# Substitutions in a minibinder designed against a Streptomyces NUDIX hydrolase

The starting design was a 74-residue minibinder that rested two helices and their connecting loop against a Streptomyces NUDIX hydrolase.

Target: MTPALARVELLVWRPANPRDPGDLAAGWPEVLQVRAGASPWRLPGVALRAGEPVRAAAARVAYAVGLTLPARTRVLSAHRQPDTSGGPVRLTLVVDGGWVVAFEVPRSAEELVPCRCQPTTHRRRWAHAETADPATLDALRAALSHPAREESQPR

Starting design: GLEKILKEHLKVLKQMAKEDRDEVIEFVRELLIDYIEENREEYSDMDDEDIEGFADKKIEDMKEELAIYDKENQ

Predicted starting complex, target first:
Amino acid sequence: MTPALARVELLVWRPANPRDPGDLAAGWPEVLQVRAGASPWRLPGVALRAGEPVRAAAARVAYAVGLTLPARTRVLSAHRQPDTSGGPVRLTLVVDGGWVVAFEVPRSAEELVPCRCQPTTHRRRWAHAETADPATLDALRAALSHPAREESQPR
Amino acid sequence: GLEKILKEHLKVLKQMAKEDRDEVIEFVRELLIDYIEENREEYSDMDDEDIEGFADKKIEDMKEELAIYDKENQ
Repeated sequence: MTPALARVELLVWRPANPRDPGDLAAGWPEVLQVRAGASPWRLPGVALRAGEPVRAAAARVAYAVGLTLPARTRVLSAHRQPDTSGGPVRLTLVVDGGWVVAFEVPRSAEELVPCRCQPTTHRRRWAHAETADPATLDALRAALSHPAREESQPR
Repeated sequence: GLEKILKEHLKVLKQMAKEDRDEVIEFVRELLIDYIEENREEYSDMDDEDIEGFADKKIEDMKEELAIYDKENQ
């Protein structure tokens, strides 16, 4: 069995100005983060399986958080991220999960909601983008740089 | 180093669906350029055009290795 060398993460964001998601004068968007147990908060994601298309992995993440992916797959950034459990360094691909207006996934940033992918001890929150790590900010800047942004839809 | 970056990402690319490789290859190209710029003392005889050409050549070599791998694993 070949160990997974890549991870697909989904950027799901909540703009400060839902009428104009790219309007940073209203403030930076919030981003969806998850945590299992005592692990650091991070974007929701899964290990990419051998031969699995990136969109298929992104769809698994979207299903787990209760969203439908935008029609078009956009890889916003790639970075190398050490596994906090002491595993090998792996490539992380951040895919645009789209933006939401008043969608609560989870209902509150601190609410414990079982994830369909890991139904125990999984927590979810909306985090202010400025407190996110540099890789998340790079991905968000990429998502904001296009004239039109696809809205993520609830399942 | 450069060789480590190429080796690690070649392993990733071999496991990926072929349709997703181009985006990762472009990110690897950017990583090579960034590495050379961060280690300019080691590469002091290159101007910016040389750096991009050098990265392009390394990427071409990596693509050739991928093609050989794909043919052998059809």

On the binder's first helix, Glu8 formed a salt bridge with target Arg80, while His9, Val12 and Gln15 between them covered target Leu5, Arg80 and Leu91. Ala17 in the binder's loop lay against target Pro53. On the second helix, Asp20 met target Pro53 and Val54, and Glu23, Val24 and Phe27 faced the target's strands and an adjoining loop.

All structures and effects described here came from computation, not from experiment. Each variant was built on and compared with the working design, the best one up to that point.

## K11E

Lys11, on the binder's first helix, only grazed target Leu5. Its substitution by glutamate was disfavored by the calculation. Glu11 kept no stable contact, although binder Lys4 gained a salt bridge to target Asp83. These contacts did not explain the result, and lysine stayed.

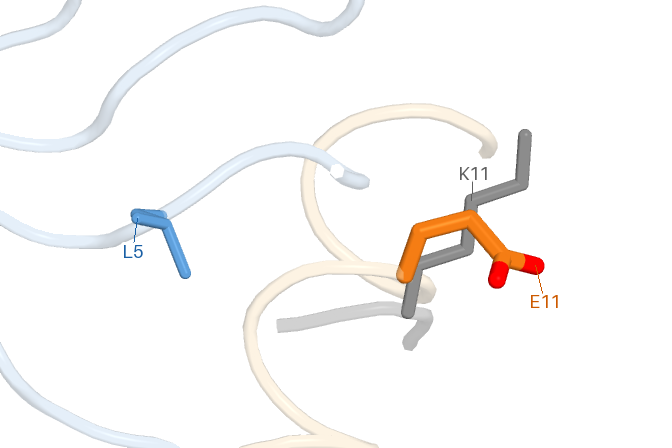
K11E beside target Leu5, with the old side chain in gray, the new one in orange and target residues in blue. Dashes in these pictures mark polar contacts in a single prediction; the discussion ignores those that don't recur across predictions.

## F27S

Phe27, on the binder's second helix, lay across target Val75, Leu76, Ser77 and Ala78. Serine was predicted to be very harmful, and the variant could not be placed reliably on the target. So small a side chain probably left bare the strand that the ring had covered.

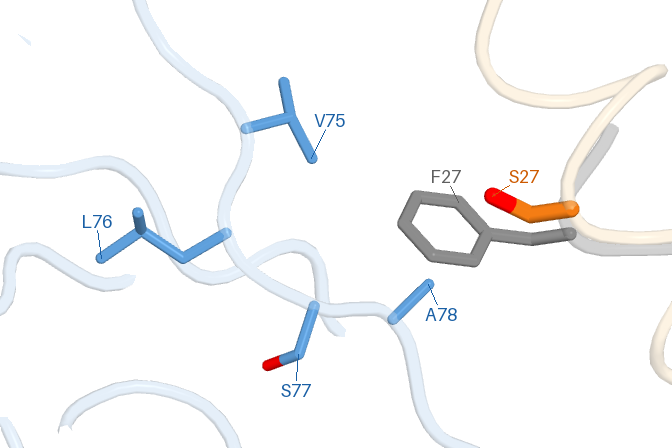
F27S, laid onto the working design's pose, with target Val75 to Ala78.

## K11R

Arginine replaced binder Lys11, preserving the positive charge at the fringe of target Leu5. The calculation disfavored it. Arg11 made equally little contact, and binder Phe27 lost touch with target Val75 and Ser77, a distant change with no evident cause.

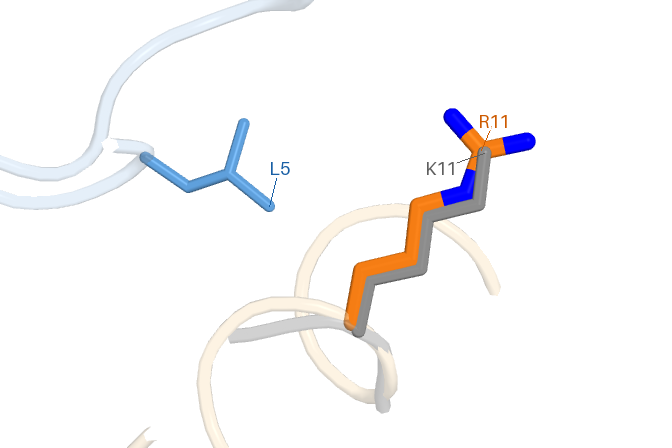
K11R beside target Leu5.

## D20E/V24A

Two second-helix residues changed together: Asp20, which touched target Pro53 and hydrogen-bonded to the backbone of target Val54, and Val24, which rested on target Leu93. The pair was strongly disfavored, and no dependable binding mode emerged. A longer acid might have fitted poorly and alanine might have left a cavity, but this variant could not separate the two effects.

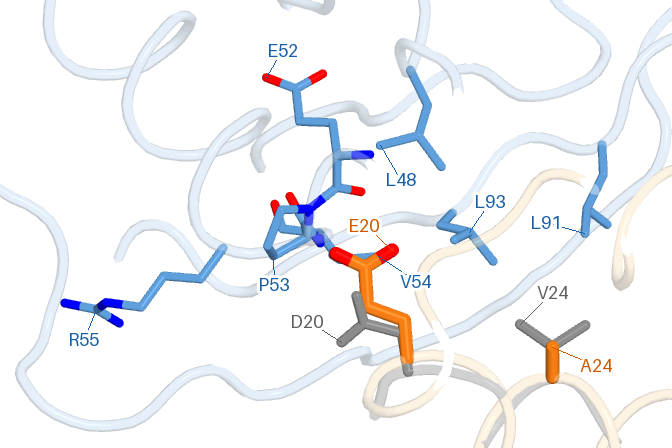
D20E/V24A, laid onto the working design's pose, with target Pro53, Val54, Leu91 and Leu93.

## E8K

This substitution reversed the charge of binder Glu8, the salt-bridge partner of target Arg80. It was predicted to be very harmful, leaving the binder's position uncertain. Lysine presumably turned an attraction to the arginine into a repulsion.

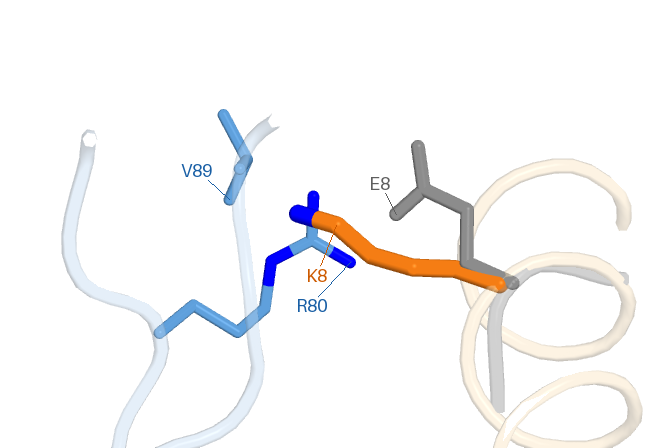
E8K, laid onto the working design's pose, with target Arg80 and Val89.

## V24M

Binder Val24, in contact with target Leu93, became methionine. The calculation strongly disfavored the variant and found no convincing arrangement of the complex. Although both residues are hydrophobic, the long, unbranched methionine may have been the wrong shape for the site.

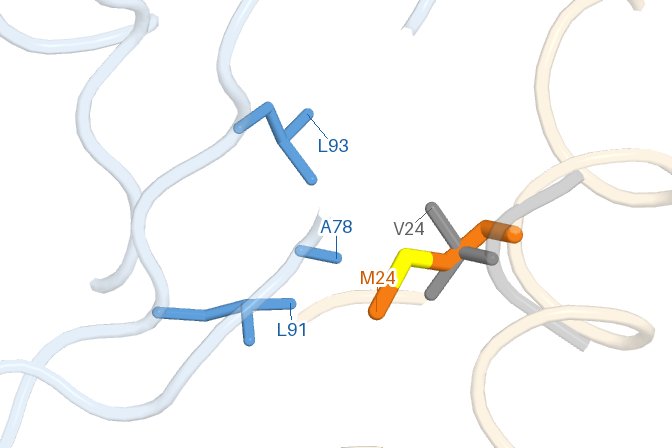
V24M with target Ala78, Leu91 and Leu93.

## M16D

Met16, in the binder's loop, lightly touched target Leu48, Gly51, Val54 and Leu93. Aspartate was predicted to do severe harm, and the complex could not be modelled with confidence. Placing a carboxylate in this nonpolar patch probably cost it water without providing a partner. The starting design remained the working design.

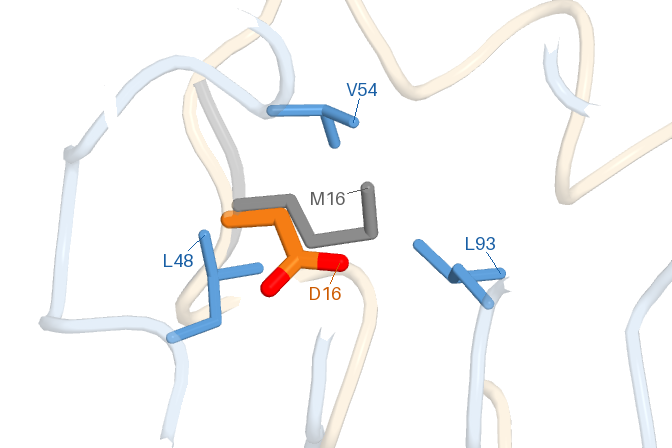
M16D, laid onto the working design's pose, with target Leu48, Val54 and Leu93.

## E23Y/F27H

On the binder's second helix, Glu23 touched target Val75, and Phe27 spanned target Val75 to Ala78. The double substitution was favored by the calculation and became the working design. Tyr23 reached target Val54 as well as Val75, whereas His27 retained only target Ala78. Binder Val24 shifted from target Leu93 to Leu91, and binder Ala17 left target Pro53. Histidine may have preserved enough of a flat ring over the strand, but neither substitution could be credited alone.

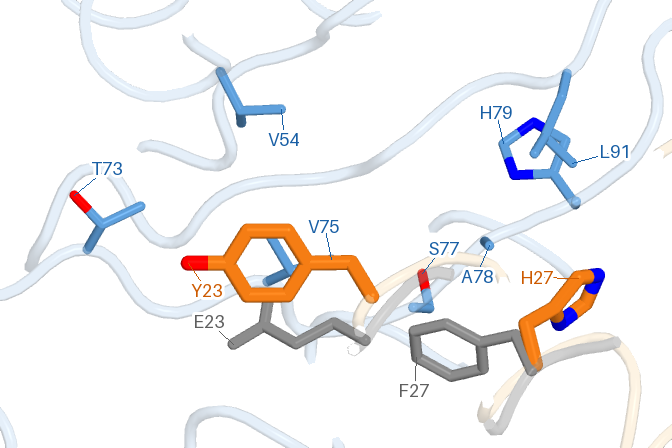
E23Y/F27H with target Val54, Val75, Ser77 and Ala78.

## H27M

Binder His27, resting on target Ala78, was exchanged for methionine. This was predicted to be harmful, so histidine was retained. Met27 touched more of the target (Ala78, His79 and Leu91), but the salt bridge from binder Glu8 to target Arg80 disappeared. Binder Gln15 and Tyr23 also lost target Leu5 and Val54, respectively. A flexible chain may have seated the helices less well than a ring.

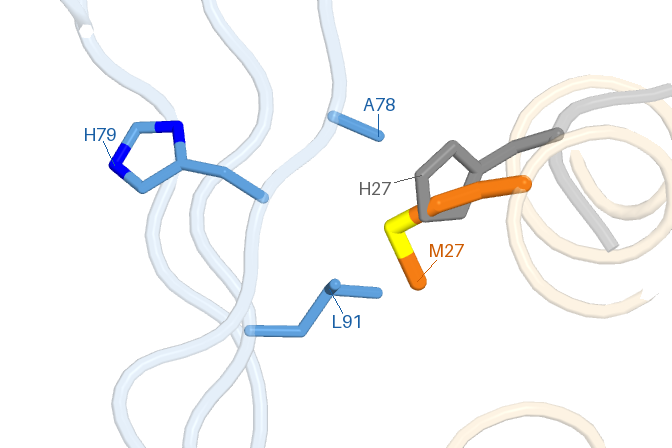
H27M with target Ala78, His79 and Leu91.

## K11E in the E23Y/F27H background

Binder Lys11, still only brushing target Leu5, was again changed to glutamate. The calculation favored the substitution, and it was carried forward. Glu11 had the same marginal contact, so the interface offered no explanation. The contrast with the earlier K11E variant suggested that the effect depended on the rest of the binder.

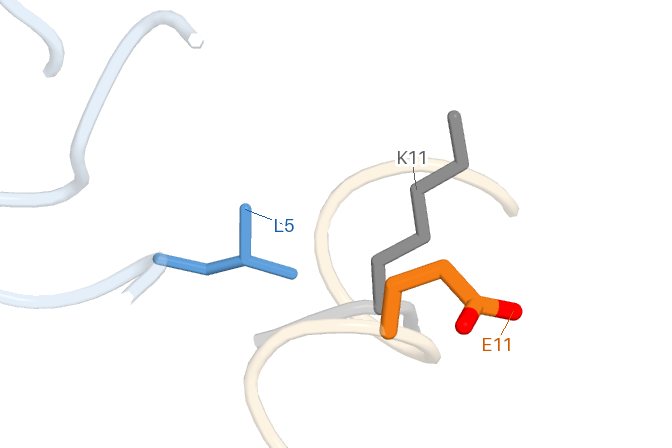
K11E in the E23Y/F27H background, beside target Leu5.

## Y23E

Binder Tyr23, lying against target Val54 and Val75, reverted to glutamate. The reversion was predicted to be helpful and entered the working design. Glu23 touched target Val75 and hydrogen-bonded to its backbone. On the binder's first helix, Lys4 gained a salt bridge to target Asp83, Ile5 met target Arg80 and Glu8 met target Arg90. Binder His9 and Val24 both left target Leu91. The added polar contacts probably outweighed the lost packing, and the tyrosine was evidently dispensable in this background.

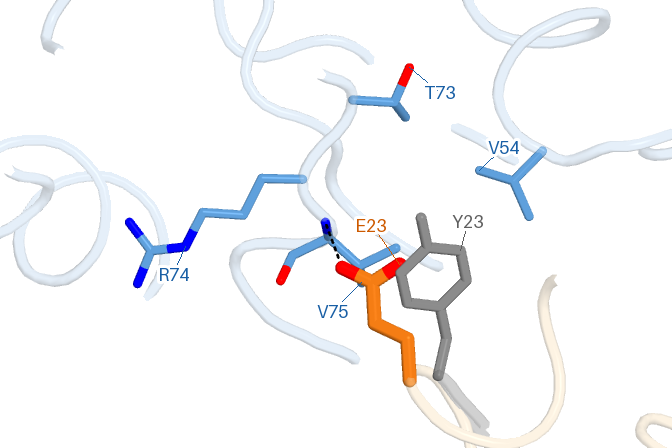
Y23E with target Val54, Thr73, Arg74 and Val75.

## E11Q

Glutamine removed the charge of binder Glu11, at the edge of target Leu5. The substitution was predicted to be harmless but brought no clear gain, and glutamate was kept. Gln11 made the same faint contact, suggesting that a negative charge was not essential here.

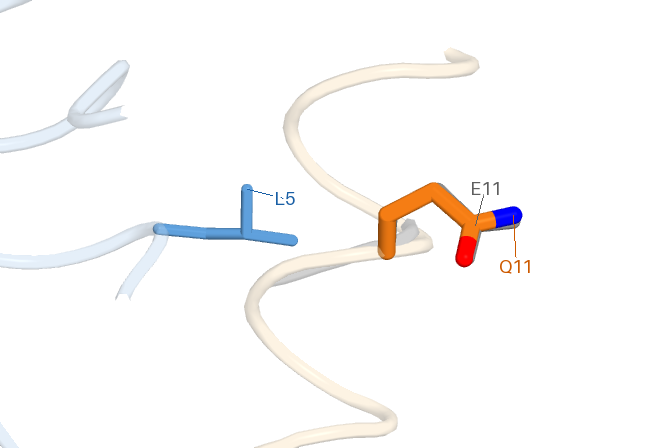
E11Q beside target Leu5.

## A17V

Ala17, in the binder's loop, sat against target Pro53. Valine in its place was disfavored by the calculation and was not adopted. Val17 added a contact with target Gly51, but binder Glu19 lost its contact with target Pro53. The extra bulk may have nudged the two loops out of register.

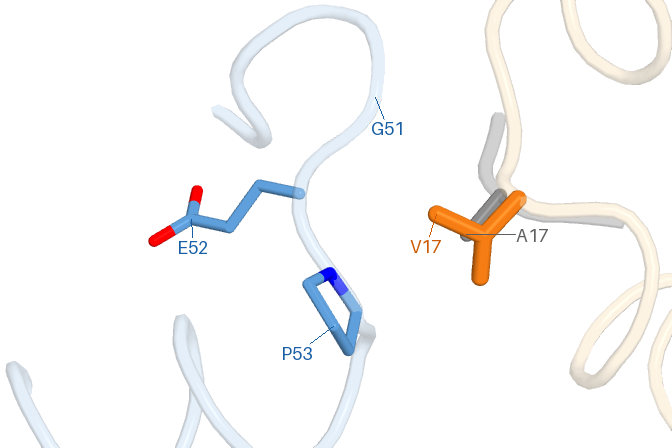
A17V with target Gly51, Glu52 and Pro53.

## E8V

By this stage, binder Glu8 formed salt bridges with target Arg80 and Arg90, despite lying near the like-charged target Asp83. Valine was predicted to be harmful. Val8 touched only target Val89, and the salt bridge from binder Lys4 to target Asp83 was lost, as were the hydrogen bonds from binder Gln15 to the backbone of target Pro3 and Leu5. New packing by binder Glu11 and Val12 on target Leu5 and Ala6 apparently could not replace these polar contacts.

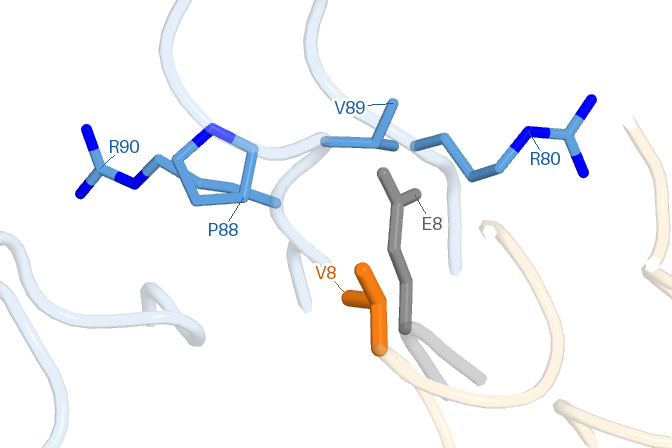
E8V with target Arg80, Pro88, Val89 and Arg90.

## A17L

Leucine replaced binder Ala17 against target Pro53. The calculation strongly disfavored it and gave no trustworthy placement of the binder. Together with the milder penalty for valine, this suggested that there was little room beyond a methyl group.

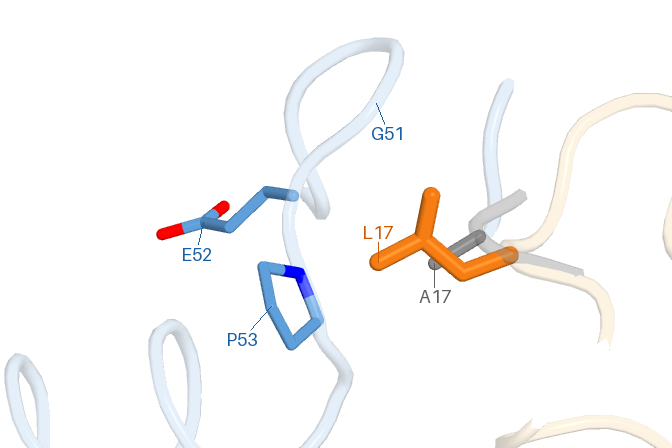
A17L, laid onto the working design's pose, with target Gly51, Glu52 and Pro53.

## D20E

Binder Asp20, which touched target Pro53 and Val54 and hydrogen-bonded to the latter's backbone, was lengthened to glutamate on its own. The change was predicted to be very harmful. Glu20 kept those contacts and added a hydrogen bond to the backbone of target Arg55, while binder His9 and Val12 gained target Leu91 and Ala6. However, binder Glu8 lost target Arg90, and binder Gln15 lost its hydrogen bond to target Pro3. The extra methylene may have displaced the binder, and could have been enough to account for the D20E/V24A result.

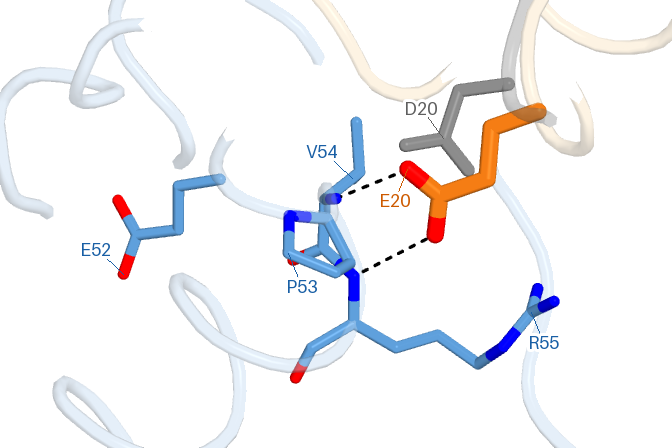
D20E with target Glu52, Pro53, Val54 and Arg55.

## V24I

Binder Val24, resting on target Leu93, became isoleucine. The calculation was essentially indifferent, and valine was kept. Ile24 touched target Val75 as well as Leu93, while binder His27 lost target Leu76. Unlike methionine, isoleucine shares valine's branching near the backbone, which may explain its tolerance.

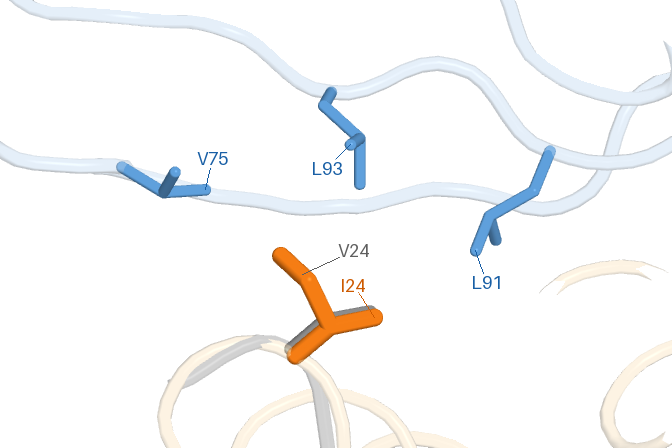
V24I with target Val75, Leu91 and Leu93.

## The final design and the target's preferences

The best design came from the Y23E step and differed from the start only by K11E/F27H. The calculation favored it strongly over the starting design and modelled its interface with confidence.

Final design: GLEKILKEHLEVLKQMAKEDRDEVIEHVRELLIDYIEENREEYSDMDDEDIEGFADKKIEDMKEELAIYDKENQ

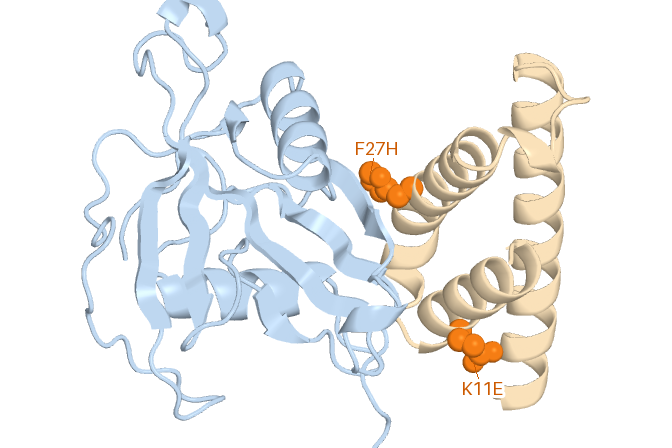
The final complex, with the target in pale blue, the binder in pale orange and the side chains that differ from the start as orange spheres.

On the binder's first helix, the predictions favored an acid at position 8, facing target Arg80 and Arg90, over a basic or nonpolar residue. Binder Lys4, Val12 and Gln15 supplied further contacts but were never varied. Peripheral position 11 accepted glutamate or glutamine in the final background.

Around the binder's loop, the calculation preferred methionine to a charge at position 16, a small alanine at 17 against target Pro53, and the short aspartate at 20 against the backbone of target Val54. Along the target's strands, it favored glutamate at binder position 23, valine or isoleucine at 24, and a ring at 27, where the final histidine covered target Val75 to Ala78 and hydrogen-bonded to the Val75 backbone. The changes predicted to be most damaging, and so best avoided, were a positive charge at 8, an acid at 16, bulk at 17, longer chains such as glutamate at 20 or methionine at 24, and a small serine at 27.